Nanobody substitutions at the interface with a MoaF-like protein

The target is a MoaF-like domain-containing protein.

Target sequence: MTAALPGFAGRTYLFEVDNGAAFRNSYSADGTRLRWEGLGESAGQYEDVPLHTAAIAPGIWFISWTERSGITVSHVMDLNSLTVKVFWTWEGETGRVGELHTGTLTPA

Starting nanobody, numbered sequentially rather than by an antibody scheme: EVQLVESGGGVVQPGGSLRLSCVASRIVPLSLIMAWYRQTPGNQRDWLATILYFGSTEYADSVKGRFTVSRDNAKNTVYLQMNSLRPEDTALYYCRDSVDGYWGQGTLVTVSS

Folding the sequences together gives this model.
């Protein structure tokens, strides 16, 4: 039995976050890479990153990556409801900072 | 090479406002973390505010509620809006690319009574 590709493989989503940030997220055909591109106030920002992924439950994925800036991003992606819990962490002035947000996915 | 150019400094009365600008002369790398600092003679540079590409901001306690950092995506520019200025805000203000460690030349703000 061949392992199935993740449900996000080869797909592009509009990712809208509860803080107003928005991105176009394009997942590679094999599901191993993401190109994210900022929209609106994040326009001009983008990166192509290798992903660390794990299946949590049917249609629910843990996805994490590290960015050139040292920012690390983790998603719990629920493809059944098209929602994401996102955790951003970065090096702040007095130590490592983390923020938890929610967002939605719209197929593009 | 990246060049950061601050502007908008000047002389203002206590209680006044100024808006500083920091323009990057080249495309900044994705995952940009930009910050503002200030320096008075004989002292180290003090961190004031940080803005991340996903919209999050941090502020030093000394300026929280009075200063606001923002970014204009069309202009590749970071701003520092300074309200309710006090004489102790008199300093040379720098923007910084916190990812690659570049500094601008600074812009002078004088709050004179």
């Amino acid at each position: 039995m061949t392992a199935a590709l993740p449900g996000f493989a080869g797909r592009t989503y509009l990712f809208e976050v509860d803080n107003g940030a928005a991105f176009r997220n394009s997942y590679s055909a094999d599901g191993t890479r993401l190109r994210w591109e900022g929209l609106g106030e994040s326009a001009g920002q983008y990166e192509d990153v290798p992903l660390h992924t794990a299946a949590i439950a049917p249609g629910i994925w843990f996805i994490s990556w590290t960015e050139r800036s040292g920012i690390t991003v983790s998603h719990v992606m629920d493809l059944n409801s098209l929602t994401v819990k996102v955790f951003w962490t970065w090096e702040g002035e007095t130590g490592r900072v983390g923020e938890l947000h929610t967002g939605t996915l719209t197929p593009a | 090479e990246v060049q950061l150019v601050e502007s908008g400094g000047g002389v203002v009365q206590p209680g006044g406002s100024l808006r500083l600008s920091c323009v990057a002369s080249r495309i900044v790398p994705l995952s940009l973390i930009m910050a503002w600092y200030r320096q008075t003679p004989g002292n180290q540079r003090d961190w004031l505010a940080t803005i991340l590409y996903f919209g999050s901001t941090e502020y030093a306690d000394s300026v929280k509620g009075r200063f606001t950092v923002s970014r204009d995506n069309a202009k590749n520019t970071v701003y520092l809006q300074m309200n309710s200025l006090r004489p102790e805000d008199t300093a040379l203000y720098y923007c910084r690319d916190s990812v690659d460690g570049y500094w601008g030349q600074g812009t002078l703000v004088t709050v004179s009574s």

All structures and binding effects described here are computed, not measured.

The first design is S31L/Y53F/D100S, and predicted affinity for the target worsens. In the starting binder, Y53 lies against target F23, W36, Q45 and I71 and hydrogen-bonds to target E67, while D100 forms a salt bridge with target R68. The variant has no reliable pose, but losing the hydroxyl and the charge may explain the decline.

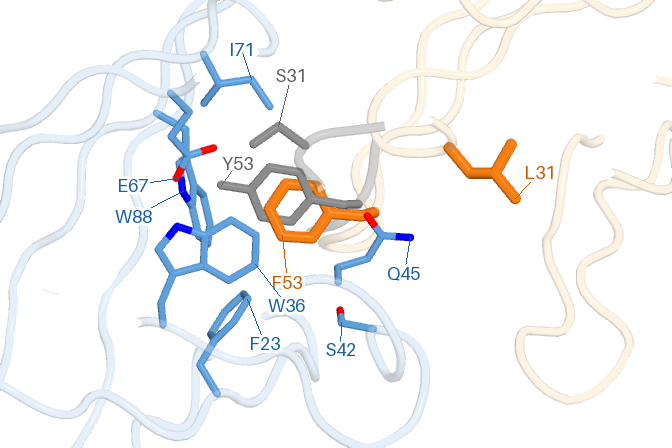
Binder Y53F and S31L, with old side chains gray and new ones orange, near target F23, W36, Q45 and E67 in blue. Each close-up shows one of several predicted models, with close polar atoms joined by dashes; the text counts only contacts that most of the models share.

The binding prediction for L30F/L52H/F54N is a large loss. Binder L52 and F54 originally cover target I71 and W90, with F54 also reaching target W88. Polar replacements probably suit this hydrophobic patch poorly, although their placement is uncertain.

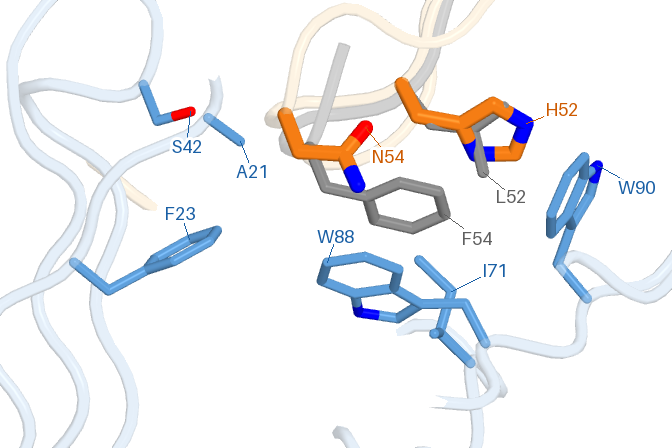
F54N and L52H, overlaid on the earlier pose, near target I71, W88 and W90.

The L30K/F54Y/E58R variant is expected to bind far worse. It adds a hydroxyl to the binder's F54 ring and positive charges at two marginal contacts. Without a dependable model of the complex, the cause remains unassigned.

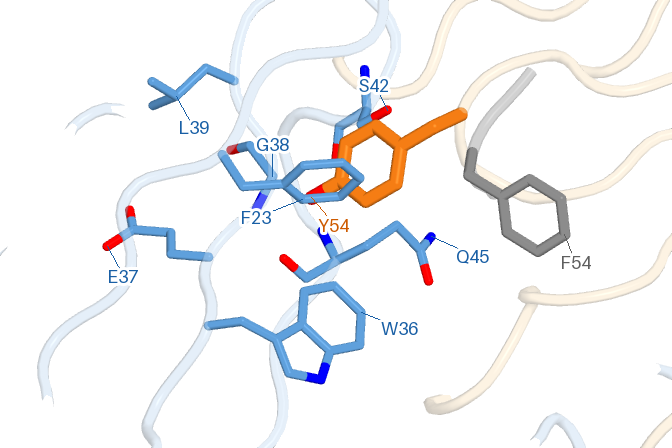
F54Y, overlaid on the earlier pose, near target F23, W36 and S42.

With S31G/F54S/E58G, predicted affinity falls sharply. The binding geometry is unresolved, but serine is presumably too small and polar to replace the binder's F54 ring against target I71, W88 and W90.

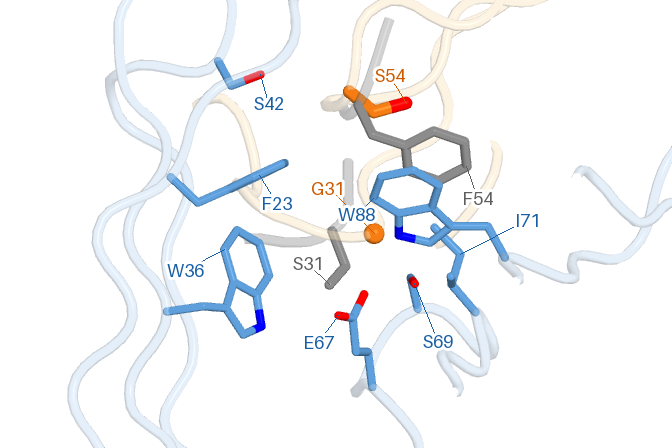
F54S and S31G, overlaid on the earlier pose, near target F23, I71 and W88.

For S31H/E58Y, the computed result is a large loss of binding. Binder S31 only grazes target Q45, and E58 skirts target W90, G92, E93 and V97. Bulky rings may fit poorly there, but the variant cannot be placed reliably and these faint contacts explain little.

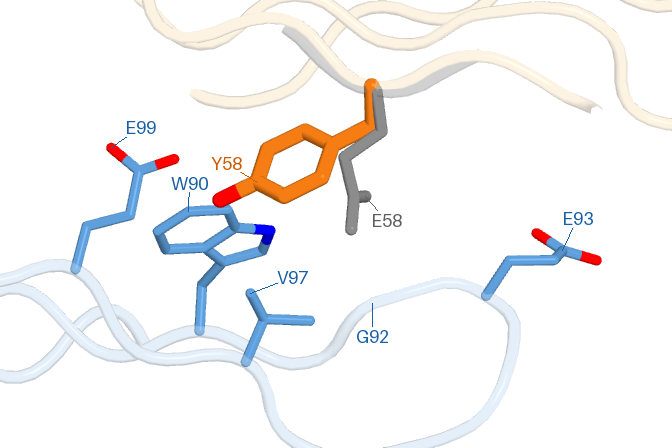
E58Y, overlaid on the earlier pose, near target W90, E93 and V97.

The I33L/F54I/S56G variant is predicted to bind much more weakly. It reshapes two side chains that meet target I71 and removes the binder's S56 hydroxyl, at a position that hydrogen-bonds to target E99. Any of these could matter, and the new pose is uncertain.

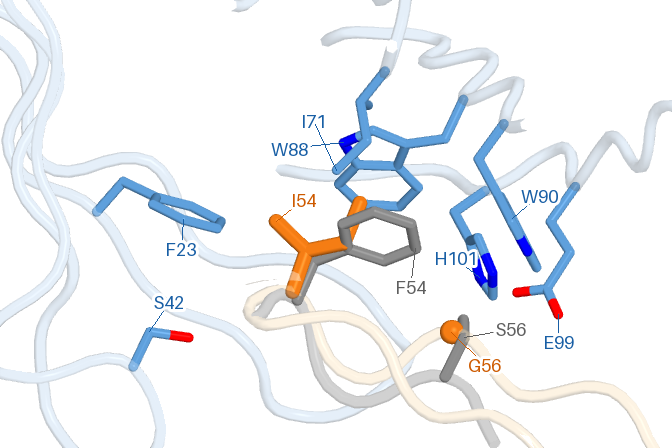
F54I and S56G near target I71, W88, W90 and E99.

With L30Q/S31A, predicted affinity rises sharply. Both original residues merely brush target Q45. Binder Q30 now rests against target Q45 and Y46 and hydrogen-bonds to the Y46 backbone, while A31 makes a backbone hydrogen bond to target Q45. Closer engagement of this strand plausibly explains the gain, and the design becomes the incumbent.

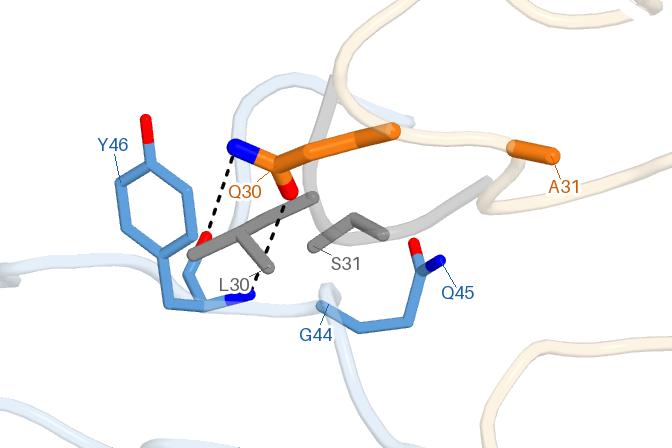
L30Q and S31A near target G44, Q45 and Y46, with the old binder overlaid on the new pose.

The binding prediction for Q30L/A31S/E58D is a large loss. Binder L30 makes a backbone hydrogen bond to target Q45, but the contacts with target Y46 and the bond from position 31 disappear. The shorter D58 has no stable partner, and its effect cannot be separated from the two reversions.

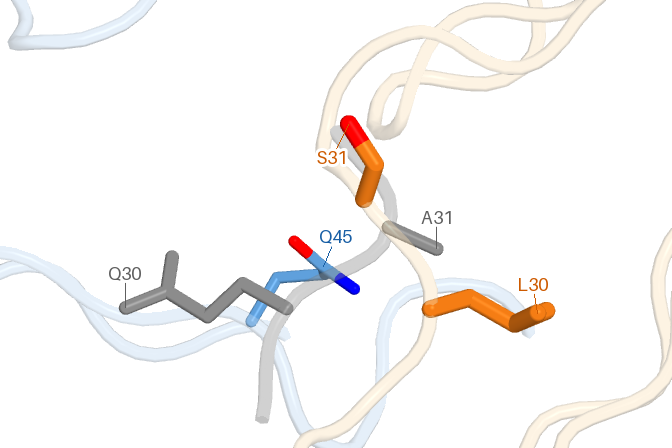
Q30L and A31S near target Q45, with the old binder overlaid on the new pose.

The A31P/F54R/D100P variant is expected to bind far worse than the incumbent. No trustworthy pose emerges. Likely costs include a charge at the hydrophobic patch, loss of the salt bridge to target R68, and prolines that constrain the loops and remove backbone hydrogen-bond donors.

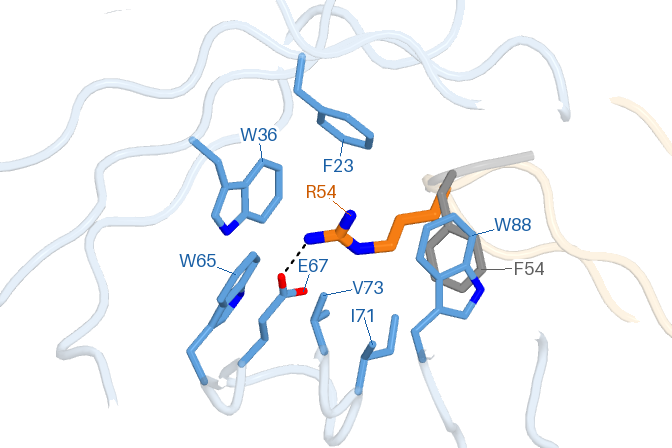
F54R near target F23, W36, E67, I71 and W88.

With V28T/S98R, predicted affinity improves. Binder S98 has no lasting contact, whereas the longer R98 hydrogen-bonds to the backbone of target E91, near acidic E93. Position 28 remains unengaged, and binder Q30 loses its packing against target Q45. Arginine is the likelier contributor, though it is not tested alone. Both substitutions are carried forward.

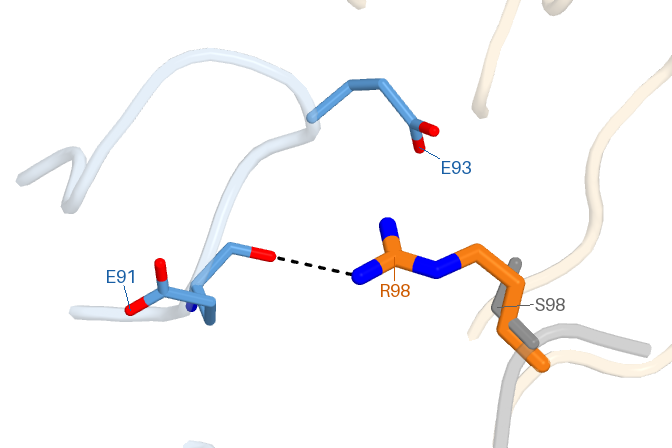
S98R near target E91 and E93.

For A31L/L52G/F54Y, the computed result is a large loss of binding. Binder L31 keeps the backbone bond to target Q45, but G52 gives up target W90. Y54 trades target N19 and W90 for contact with target F23 and a hydrogen bond to E67. Binder T50 and E58 gain contacts while L32, I33 and N73 lose some, suggesting an unfavorable shift of the interface.

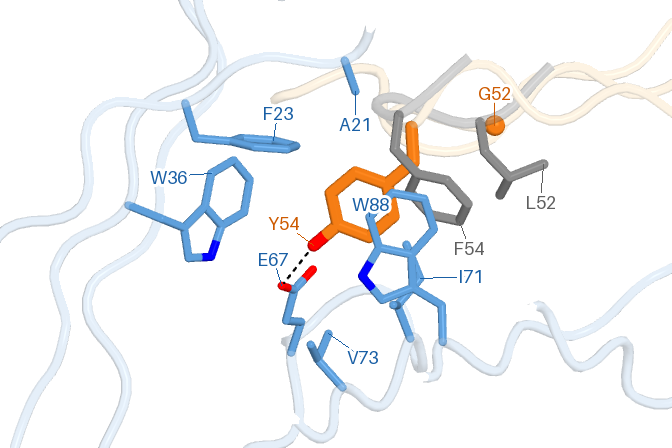
F54Y and L52G near target F23, E67, I71 and W88.

The A31E/L32F variant is predicted to bind about as well as the incumbent. Binder E31 preserves the backbone bond to target Q45, and F32 exchanges target R68 for W36 and E47 while retaining Q45 and S69. The extra bulk brings no evident net benefit in this pairing, and neither substitution is kept.

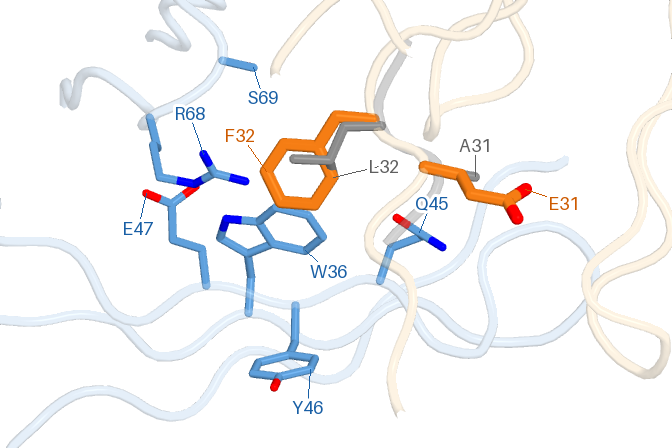
L32F and A31E near target W36, Q45, E47 and S69.

With Q30L/Y53A, predicted affinity drops steeply. Binder A53 retains the backbone bond to target S42 but no longer reaches target F23, W36, E67 or I71. Binder F54 picks up target F23 and W36 and leaves W90, perhaps moving into the vacated space. Position 30 also loses its hold on target Y46.

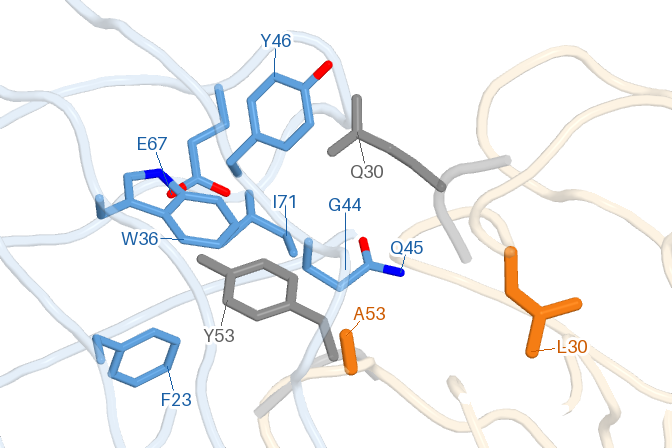
Y53A and Q30L near target F23, W36, Y46 and E67.

The binding prediction for Q30F/L32A/Y53R is a gain. Binder R53 still lies along target W36, Q45 and I71, and replaces tyrosine's hydrogen bond to target E67 with a salt bridge. F30 bonds through the backbone to target Q45, binder T28 and P29 settle against target Y46, and A32 keeps only faint contacts. Charge pairing and the rearranged CDR1 contacts may both help, and this design becomes the incumbent.

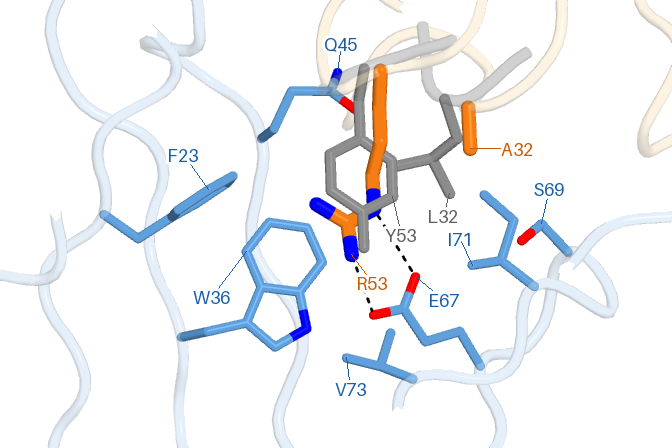
Y53R and L32A near target W36, Q45, E67 and I71.

The P29R/R53S/D100I variant is expected to bind far worse. Binder S53 and I100 forfeit the salt bridges to target E67 and R68, respectively. R29 gains a hydrogen bond to the target Y46 backbone but brings positive charge close to target R68. Poorer charge complementarity is a plausible cause.

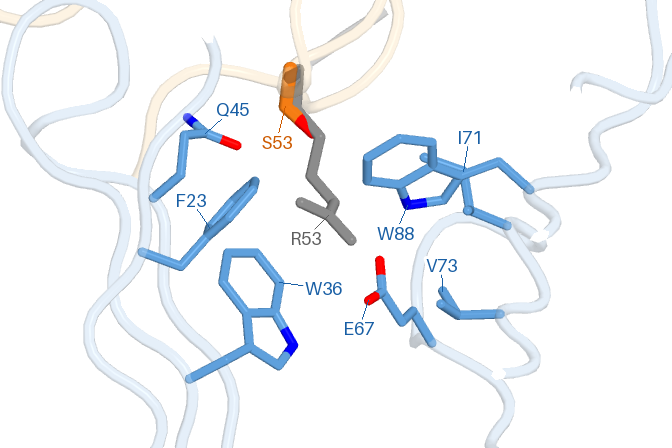
R53S near target W36, Q45, E67 and I71.

With L52K/F54L, predicted affinity worsens greatly. Binder K52 still meets target I71 and W90, but carries a charge to a nonpolar surface. L54 touches target F23 and W88 while losing I71, W90 and the backbone bond to N19. New contacts between binder E58 and target E93 apparently do not compensate.

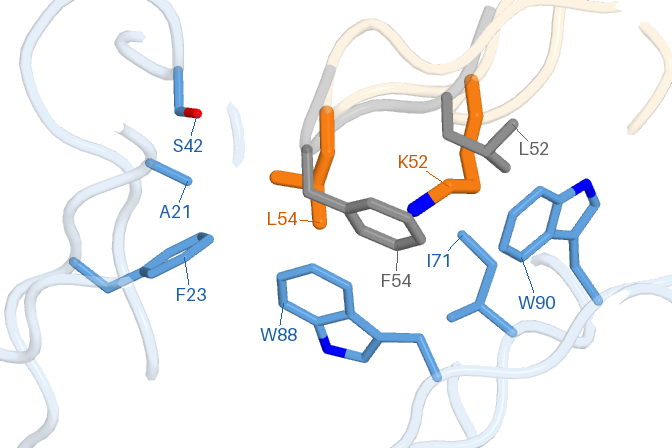
F54L and L52K near target F23, I71, W88 and W90.

For R98K/D100G, the computed result is a loss of binding. Binder K98 keeps the salt bridge that R98 makes with target E93 in the incumbent, but not the hydrogen bond to the target E91 backbone. G100 loses the salt bridge to target R68. Either missing interaction could account for the decline.

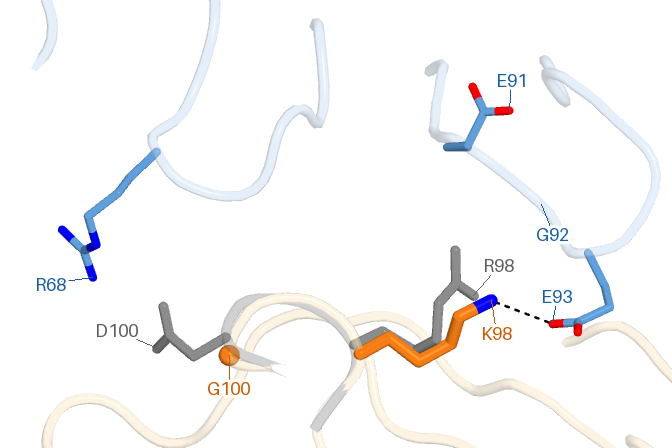
R98K and D100G near target R68, E91 and E93.

The best design overall carries V28T/L30F/S31A/L32A/Y53R/S98R. It is predicted to bind far better than the starting nanobody, and its interface is modelled with confidence.

Final sequence: EVQLVESGGGVVQPGGSLRLSCVASRITPFAAIMAWYRQTPGNQRDWLATILRFGSTEYADSVKGRFTVSRDNAKNTVYLQMNSLRPEDTALYYCRDRVDGYWGQGTLVTVSS

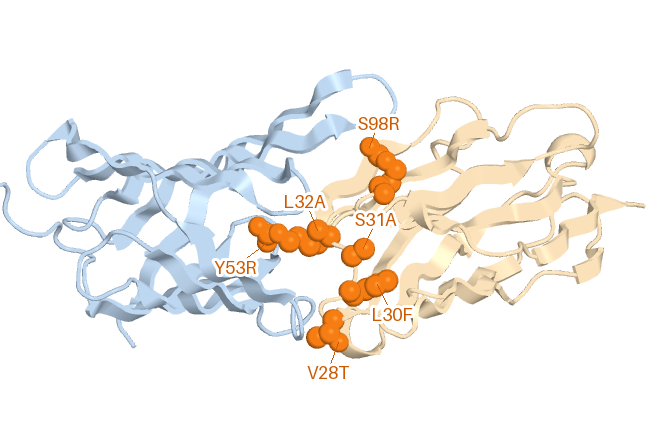
The final complex, with the target pale blue, the binder pale orange and side chains that differ from the start as orange spheres.

The predictions favor a hydrophobic CDR2 contact surrounded by matched charges. Binder L52 and F54 cover target I71, W88 and W90, supported by I33 and by S56, which hydrogen-bonds to target E99. Binder position 53 appears to need a long side chain that can both lie against target W36 and pair with E67, as tyrosine and arginine do. In CDR3, the favored combination is arginine at 98 for target E91 and E93, with aspartate at 100 for target R68. Binder positions 28 to 32 accept more varied side chains, and the favored combinations engage both target Q45 and Y46.

The predictions argue against shrinking position 53, placing polar residues or glycine at 52, removing the acid at 100, or replacing F54 or E58. Every design making one of those changes is predicted to bind worse, although each also carries other substitutions, so the individual costs remain inferences.